# Mutating a nanobody against a DUF2147 protein

The starting design is a 113-residue nanobody that sits against a DUF2147 domain-containing protein from Alphaproteobacteria, touching both strands and loops. All structures and binding outcomes here are computed predictions, and none comes from an experiment.

Target sequence: MLRTIAAAAAFSCVAVAAQASELDGLWTTPTDGGVVEIFDCGGGVCARVVDAGPLRGQPGLTDIRNKDHALRGRPLKGLLVLQGFRGGPKTWAGGKAYDPATGDAAQTATLTLVSGQVLHVKGCVGPFCRTQVWRRKADAAL

Starting nanobody: QVQLQESGGGLVQPGGSLRLSCAASGTDIRLLAMGWYRQAPGKERELVASILISGRTKYAESVEGRFTISRDNVKNTLYLQMNSLKPEDTAMYYCRDIFASSWGQGTQVTVSS

Predicted complex (target, then binder):
Amino acid sequence: MLRTIAAAAAFSCVAVAAQASELDGLWTTPTDGGVVEIFDCGGGVCARVVDAGPLRGQPGLTDIRNKDHALRGRPLKGLLVLQGFRGGPKTWAGGKAYDPATGDAAQTATLTLVSGQVLHVKGCVGPFCRTQVWRRKADAAL
Amino acid sequence: QVQLQESGGGLVQPGGSLRLSCAASGTDIRLLAMGWYRQAPGKERELVASILISGRTKYAESVEGRFTISRDNVKNTLYLQMNSLKPEDTAMYYCRDIFASSWGQGTQVTVSS
Repeated sequence: MLRTIAAAAAFSCVAVAAQASELDGLWTTPTDGGVVEIFDCGGGVCARVVDAGPLRGQPGLTDIRNKDHALRGRPLKGLLVLQGFRGGPKTWAGGKAYDPATGDAAQTATLTLVSGQVLHVKGCVGPFCRTQVWRRKADAAL
Repeated sequence: QVQLQESGGGLVQPGGSLRLSCAASGTDIRLLAMGWYRQAPGKERELVASILISGRTKYAESVEGRFTISRDNVKNTLYLQMNSLKPEDTAMYYCRDIFASSWGQGTQVTVSS
């Protein structure tokens, strides 16, 4: 009489929690009194506009400097300005960057976390590159 | 223009619950960094909960674990669920884009035995 020992294989499903990037949170930008939120949007690191100097007089202001006239109606509040960056913990690349203050879109872009408070956002069009310095902004006081 | 309307306040006993609503029009609520604020008589207005565009939330220490901020994208509405209410939670409650400069009329919450 063969005794069959059924070994139950326990499959441990390791749930991979989305990890907060060191970039997550609020940042001030050097143009137009900008504030953006950086976060993980499922396809990498993203950033959206939460405030800008021109919005204080015109809260409904749109993306009026966009070189694509069809996009000029998009609200500036919530506008996606970084998307699809991957890497870390110090350098992220492979994403797209857009500056609504100029209407310029970078062909390539790199994010470099110089310190916990300072982020370099480098965008290039061919050989011509510019670096913006973004500074961490504390959340609203609680 | 973005418009916000607070509602859902009332009179409750200590330990009770209320849900405040902040109906938004003129924009998608998901595109705003929003806060709930409160002001008791004679006191300064204080931020009690915030939700950023990402959905990341923060709470004042005095309400953490008892209050929950959330959004309903279909109704375009911000909520504050308030549980285990205490007399010190008595205040006028306001919602606002954290970076805006103006206030609505608010909704009164009164917690009394």

Numbering is sequential along each chain, with no antibody scheme applied. The nanobody's CDR2 meets the target's strand residues Glu37 and Phe39 and its loop residue Asp139. CDR1 and CDR3 both reach the target's Lys77, while framework Leu47 rests on the target's Ala140 and Leu142.

Every mutation is in the nanobody, and each variant is compared with the baseline, the best design up to that point.

## Leucine 31 to lysine, serine 54 to arginine, tyrosine 59 to isoleucine

In CDR2, Ser54 hydrogen-bonds to the target's Glu37 through backbone and side chain and touches its Phe39. Leu31 in CDR1 and Tyr59 in CDR2 only graze the target. What follows from changing all three?

The result is a large predicted loss, with no reliable pose. Arginine could complement Glu37's charge but may be too bulky here, though the mutations cannot be judged separately.

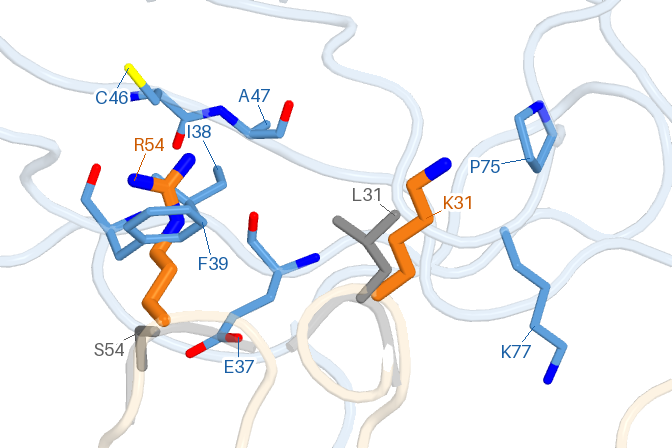
Serine 54 to arginine and leucine 31 to lysine, overlaid on the baseline pose, with old side chains gray, new ones orange and target residues, including Glu37, Phe39 and Lys77, blue. Each close-up shows one of several predicted models, with close polar atoms joined by dashes; a bond that most other predictions lack is treated as absent in the text.

## Leucine 52 to tryptophan

Leu52 in CDR2 lies against the target's Leu26 and Glu37. How does a large aromatic side chain fare?

It brings a predicted loss. Trp52 keeps those partners and adds the target's Ala141, so the contacts do not explain the result.

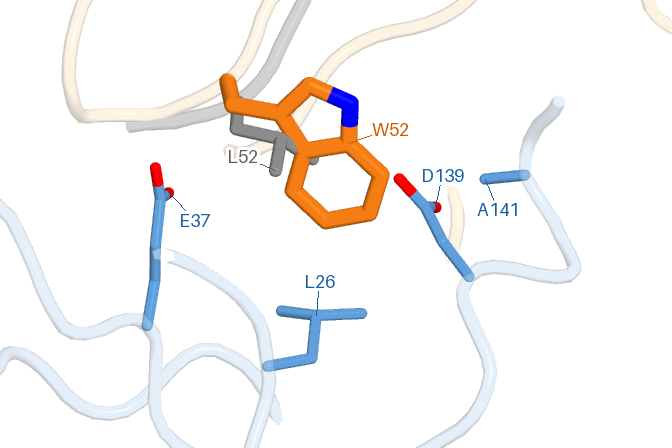
Leucine 52 to tryptophan, with target Leu26, Glu37 and Ala141.

## Serine 54 to threonine

Ser54 bonds to the target's Glu37 beside Phe39. What does an extra methyl group do?

The predicted loss is large, and the model finds no convincing pose. Threonine retains the hydroxyl, so its branched shape probably crowds the site or strains the loop.

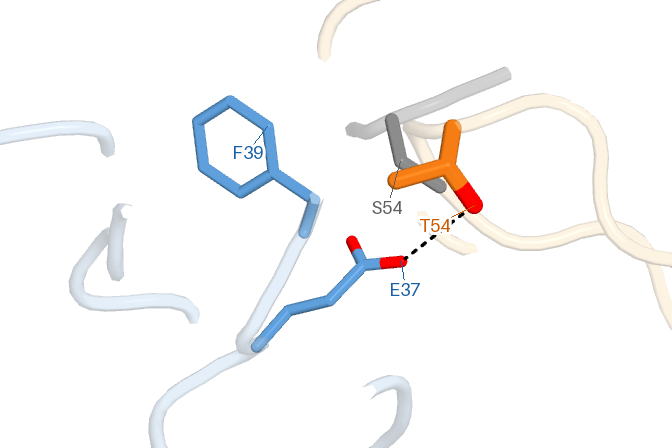
Serine 54 to threonine, with target Glu37 and Phe39.

## Leucine 32 to methionine, isoleucine 53 to valine, arginine 56 to threonine

Leu32 in CDR1 touches the target's Lys77. In CDR2, Ile53 bonds through its backbone to target Glu37 and nestles against Phe39, Arg48 and Val50, while Arg56 forms a salt bridge with target Asp139. How does this combination compare?

A large predicted loss follows, leaving the placement uncertain. Valine offers less hydrophobic surface and threonine has no charge, either of which could contribute.

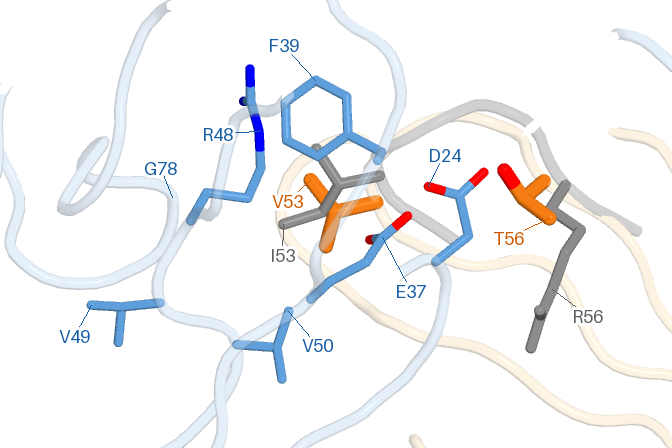
Isoleucine 53 to valine and arginine 56 to threonine, with target Glu37, Phe39, Arg48 and Val50.

## Serine 54 to threonine, lysine 58 to tyrosine, aspartate 97 to asparagine

Ser54 bonds to target Glu37. Lys58 in CDR2 pairs with target Asp139 and touches Leu142, and Asp97 in CDR3 pairs with target Lys77. What happens when all three change?

Again the predicted loss is large, without a dependable pose. Neither salt bridge can form, but Thr54 alone suffices for such a loss, so little is learned about the others.

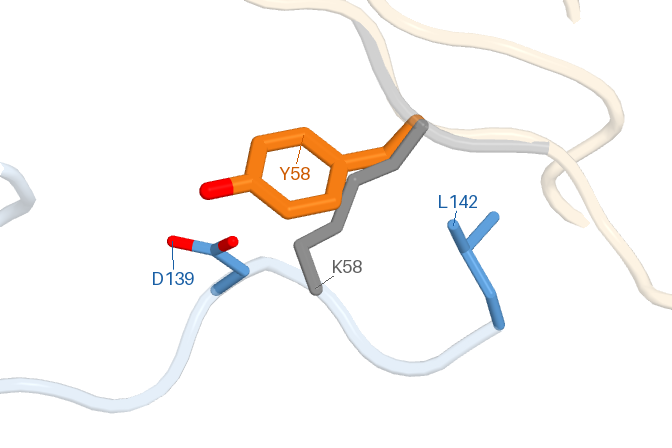
Lysine 58 to tyrosine, overlaid on the baseline pose, with target Asp139 and Leu142.

## Serine 54 to glycine

Ser54's side chain bonds to target Glu37, with Phe39 alongside. What does removing it do?

This gives a predicted gain, and Gly54 joins the baseline. The backbone bond to Glu37 survives, while the side-chain bond and Phe39 contact go. The nanobody's Ile53 now also presses on Glu37, and its Leu52 leaves target Leu26. Glycine's small size and flexibility probably let the loop settle against the strand.

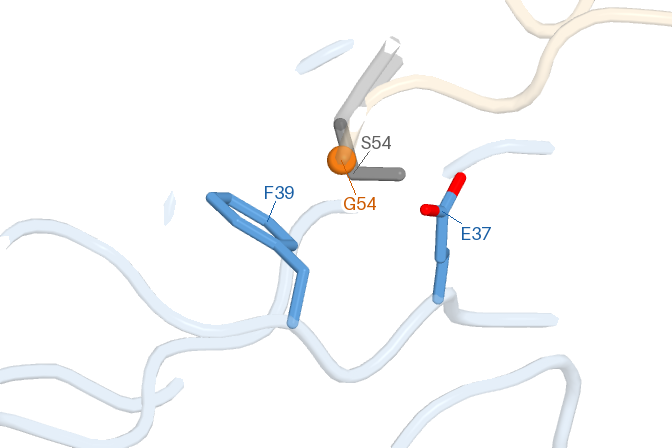
Serine 54 to glycine, with target Glu37 and Phe39.

## Leucine 31 to tryptophan, isoleucine 53 to leucine, arginine 56 to histidine, phenylalanine 99 to threonine

Leu31 now touches target Arg48, Ile53 covers the patch around target Phe39, and Arg56 pairs with target Asp139. Phe99 in CDR3 contacts the target's Leu26, Val35, Val50, Asp51 and Lys137. Where does this variant land?

It shows a large predicted loss and no settled pose. Giving up Phe99's broad ring is one plausible cause among several.

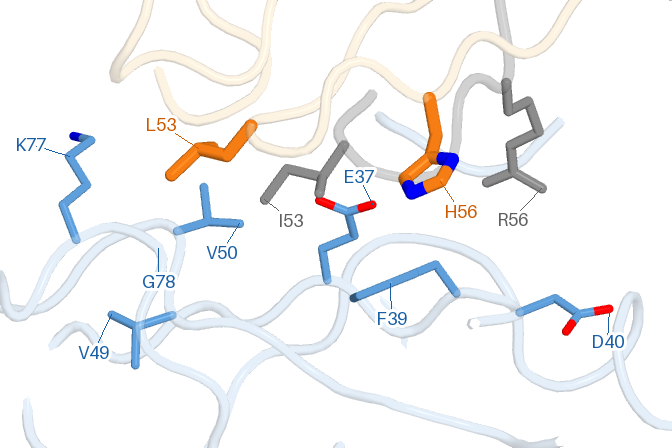
Isoleucine 53 to leucine and arginine 56 to histidine, with target Glu37, Phe39 and Val50.

## Arginine 30 to serine, leucine 52 to phenylalanine, phenylalanine 99 to leucine

Arg30 in CDR1 has no lasting target contact, Leu52 touches target Glu37, and Phe99 covers the patch around target Val50. What comes of these swaps?

The model predicts a large loss and cannot place the nanobody reliably. Both hydrophobic swaps alter shape, which may spoil the fit, but neither is isolated.

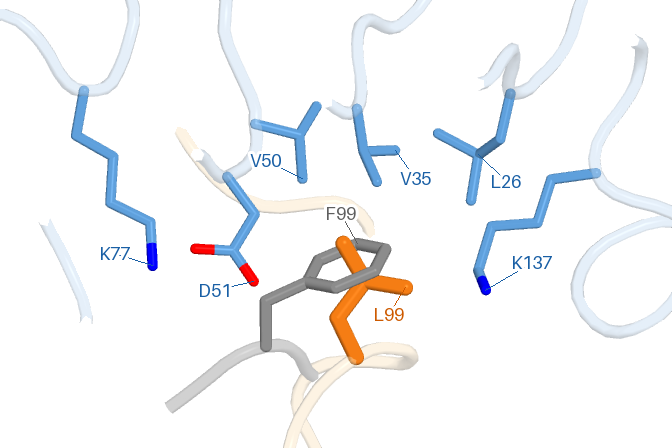
Phenylalanine 99 to leucine, with target Leu26, Val35, Val50, Asp51 and Lys137.

## Glycine 54 to asparagine

Gly54 holds target Glu37 through its backbone. How does a polar side chain compare?

The outcome is a large predicted loss, with no trustworthy pose. Together with the threonine result, this suggests little room for anything larger than serine.

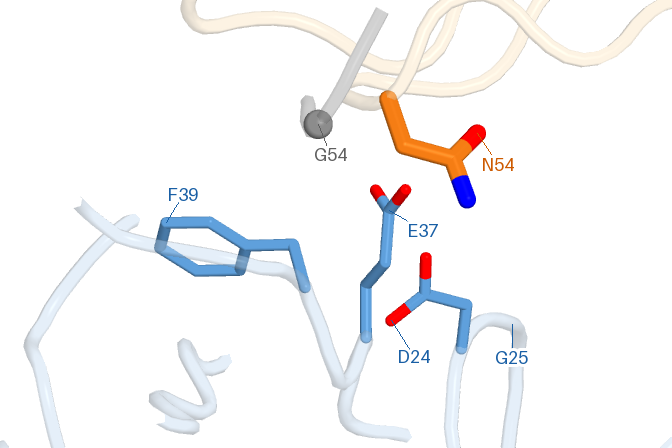
Glycine 54 to asparagine, with target Glu37 and Phe39.

## Leucine 31 to arginine, arginine 56 to serine, lysine 58 to aspartate, aspartate 97 to valine

Leu31 touches target Arg48, Arg56 and Lys58 pair with target Asp139, and Asp97 pairs with target Lys77. What does rearranging the charges do?

No clear pose emerges, and the predicted loss is large. The variant gives up these salt bridges and could put like charges beside Arg48 and Asp139, so electrostatics is a likely cause.

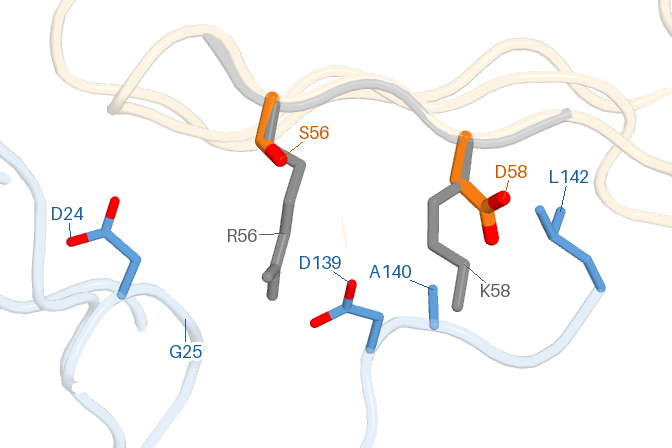
Lysine 58 to aspartate and arginine 56 to serine, overlaid on the baseline pose, with target Asp139 and Leu142.

## Leucine 32 to aspartate, glycine 54 to lysine, arginine 56 to tyrosine, tyrosine 59 to aspartate

Leu32 touches target Lys77, Gly54 bonds to target Glu37, Arg56 pairs with target Asp139, and Tyr59 brushes target Leu142. How does this set fare?

It incurs a large predicted loss, with the pose unresolved. Lysine fits the pattern of crowding at position 54, though the other mutations may contribute.

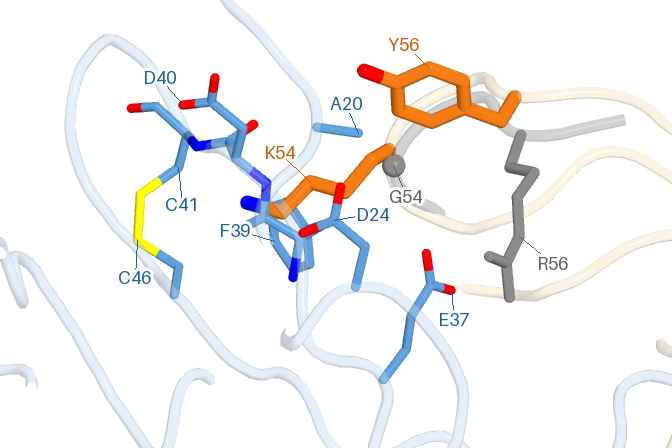
Arginine 56 to tyrosine and glycine 54 to lysine, overlaid on the baseline pose, with target Asp24, Glu37 and Phe39.

## Leucine 31 to isoleucine, leucine 32 to histidine, alanine 33 to valine, alanine 100 to aspartate

Leu31 touches target Arg48 and Leu32 touches target Lys77. Ala33 in CDR1 and Ala100 in CDR3 have no steady partners. What is the combined effect?

The variant earns a predicted gain, and all four mutations carry forward. Ile31 keeps Arg48 and adds target Gly78, His32 stays on Lys77, Val33 reaches target Val50, and Asp100 forms a salt bridge with Lys77. The nanobody's Ile98 picks up target Ala141, while its Arg56 and Lys58 release target Asp139. Added hydrophobic contact and the new charge pair may outweigh that cost, but no single mutation can be credited.

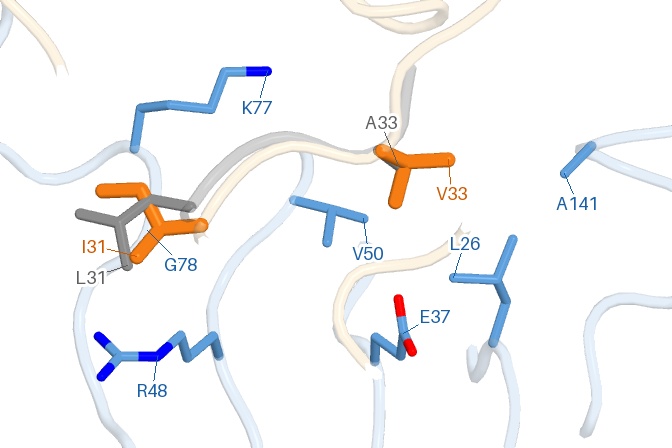
Leucine 31 to isoleucine and alanine 33 to valine, with target Arg48, Val50 and Gly78.

## Serine 50 to aspartate, leucine 52 to proline, phenylalanine 99 to methionine

Ser50 in CDR2 now hydrogen-bonds to the backbone of target Ala141. Leu52 touches target Glu37, and Phe99 lies over target Val50 and its neighbors. What do these replacements yield?

They yield a large predicted loss and no credible pose. Proline may distort CDR2, and methionine lacks the flat ring, but their effects are entangled with the added charge.

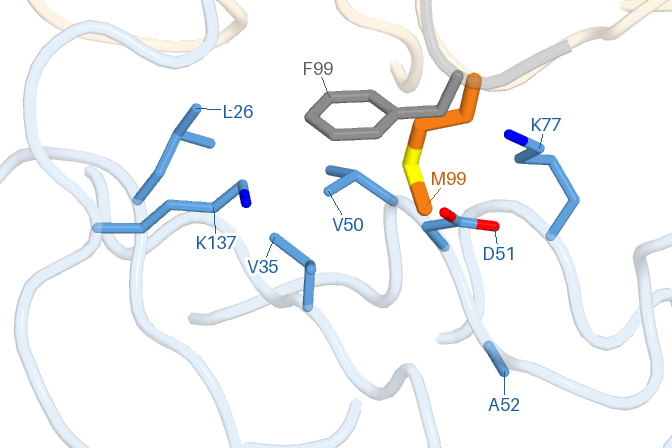
Phenylalanine 99 to methionine, overlaid on the baseline pose, with target Leu26, Val35, Val50 and Asp51.

## Serine 50 to tyrosine, lysine 58 to asparagine, aspartate 97 to asparagine

Ser50 bonds to target Ala141, Lys58 touches target Leu142, and Asp97 pairs with target Lys77. What happens with all three replaced?

A predicted gain makes this variant the baseline. Tyr50 bonds to the backbone of target Ala140 and rests on Ala140 and Leu142. Asn58 hydrogen-bonds to target Asp139, and Arg56 regains its salt bridge there. Asn97 only brushes Lys77, and the nanobody's Ile98 leaves Ala141. A better fit to the target's C-terminal end probably compensates, with Asp100 still pairing with Lys77.

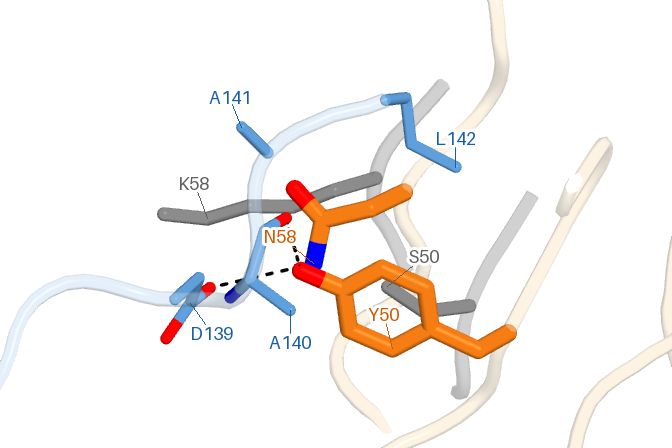
Serine 50 to tyrosine and lysine 58 to asparagine, with target Asp139, Ala140 and Leu142.

## Histidine 32 to lysine, isoleucine 53 to tyrosine, arginine 56 to lysine, phenylalanine 99 to leucine

His32 touches target Lys77, Ile53 sits on target Glu37, Phe39 and Arg48, Arg56 pairs with target Asp139, and Phe99 covers target Val50 and Asp51. How does this variant compare?

Here the predicted loss is large and the placement unreliable. Lys32 may repel Lys77, and Tyr53 may overfill its site, though neither is tested alone.

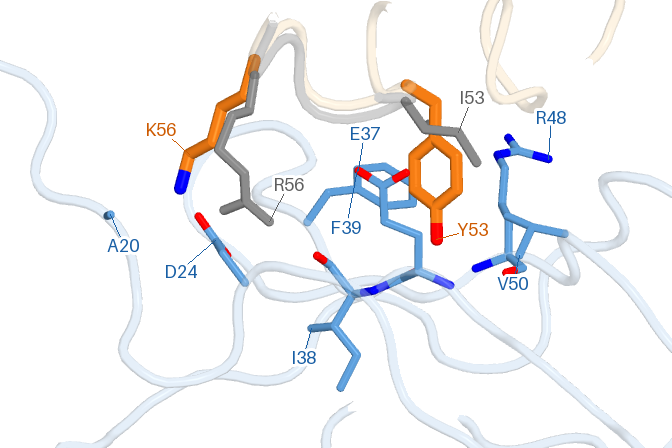
Isoleucine 53 to tyrosine and arginine 56 to lysine, overlaid on the baseline pose, with target Glu37, Phe39 and Arg48.

## Tyrosine 50 to phenylalanine, tyrosine 59 to leucine, isoleucine 98 to glutamine, phenylalanine 99 to isoleucine

Tyr50 bonds to target Ala140, and Phe99 covers target Val50 and Asp51. Tyr59 and Ile98 merely skim the target's Leu142 and Ala140, respectively. What is the result?

It is a large predicted loss, with no firm pose. Removing Tyr50's hydroxyl or Phe99's ring could each be responsible.

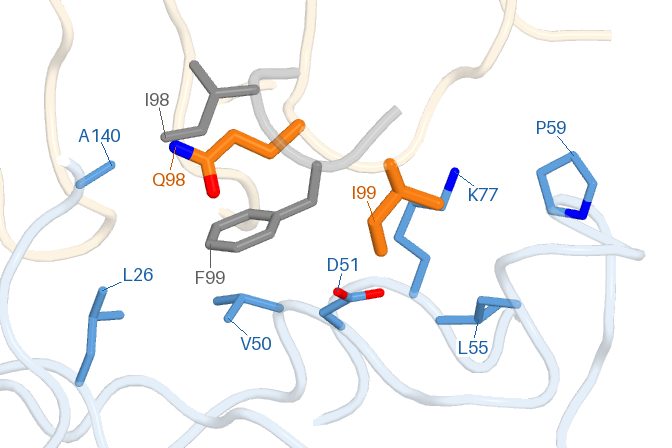
Isoleucine 98 to glutamine and phenylalanine 99 to isoleucine, overlaid on the baseline pose, with target Val50, Asp51 and Ala140.

## Asparagine 58 to aspartate

Asn58 hydrogen-bonds to target Asp139. What does a charged side chain of similar shape do?

This mutation alone causes a large predicted loss and leaves the pose in doubt. Lysine and asparagine can both donate hydrogen bonds to Asp139, whereas aspartate probably repels it.

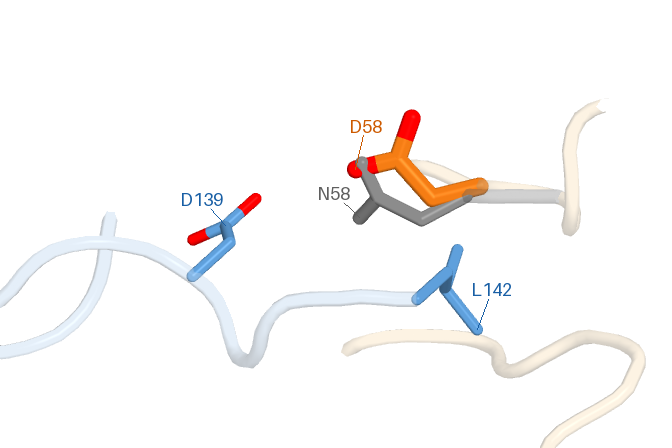
Asparagine 58 to aspartate, overlaid on the baseline pose, with target Asp139 and Leu142.

## Tyrosine 50 to serine

Tyr50 bonds to target Ala140 and lies against it and Leu142. What happens when the original serine returns?

The predicted loss is large. The pose shifts, and Ser50 only grazes Leu142. Serine serves in earlier baselines, so the design seems to depend on tyrosine's reach once Asn58 and Asn97 are present.

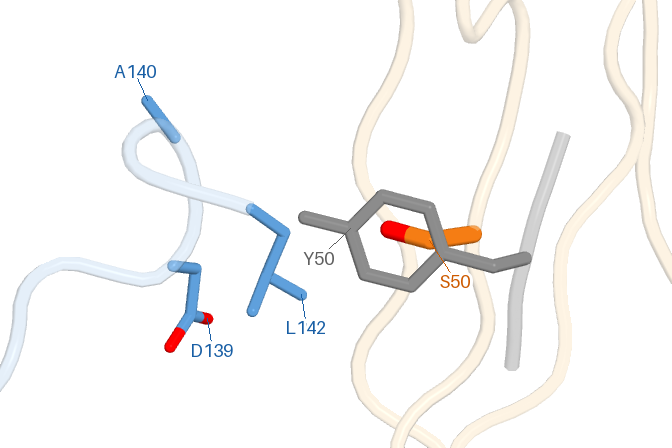
Tyrosine 50 to serine, with target Asp139, Ala140 and Leu142.

## The resulting design and what the target wants

The best design carries Ile31, His32, Val33, Tyr50, Gly54, Asn58, Asn97 and Asp100. It shows a large predicted gain over the start, with a confidently modelled interface.

Final nanobody: QVQLQESGGGLVQPGGSLRLSCAASGTDIRIHVMGWYRQAPGKERELVAYILIGGRTNYAESVEGRFTISRDNVKNTLYLQMNSLKPEDTAMYYCRNIFDSSWGQGTQVTVSS

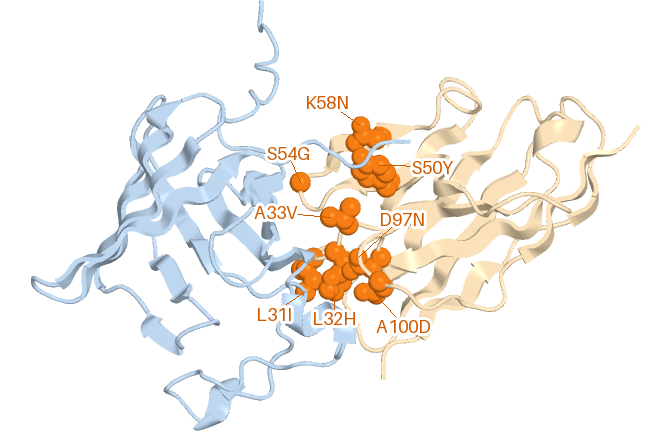
The whole final complex, with the target pale blue, the nanobody pale orange and side chains that differ from the start as orange spheres.

The predictions favor a compact CDR2, with the backbones of Ile53 and Gly54 bonding to target Glu37. At the target's C-terminal end, they favor Tyr50 against Ala140 and Leu142, with positive Arg56 and neutral, hydrogen-bonding Asn58 facing Asp139.

Hydrophobic Ile31, Val33, Ile53 and Phe99 cover the target's Phe39, Arg48 and Val50, while His32 and acidic Asp100 meet its Lys77. Support for these choices is less direct: every variant replacing Ile53, Arg56 or Phe99 shows a large predicted loss, but none changes them alone.

The predictions argue most clearly against side chains larger than serine at position 54, a negative charge at 58, tryptophan at 52 and, in the final design, shrinking Tyr50 to serine.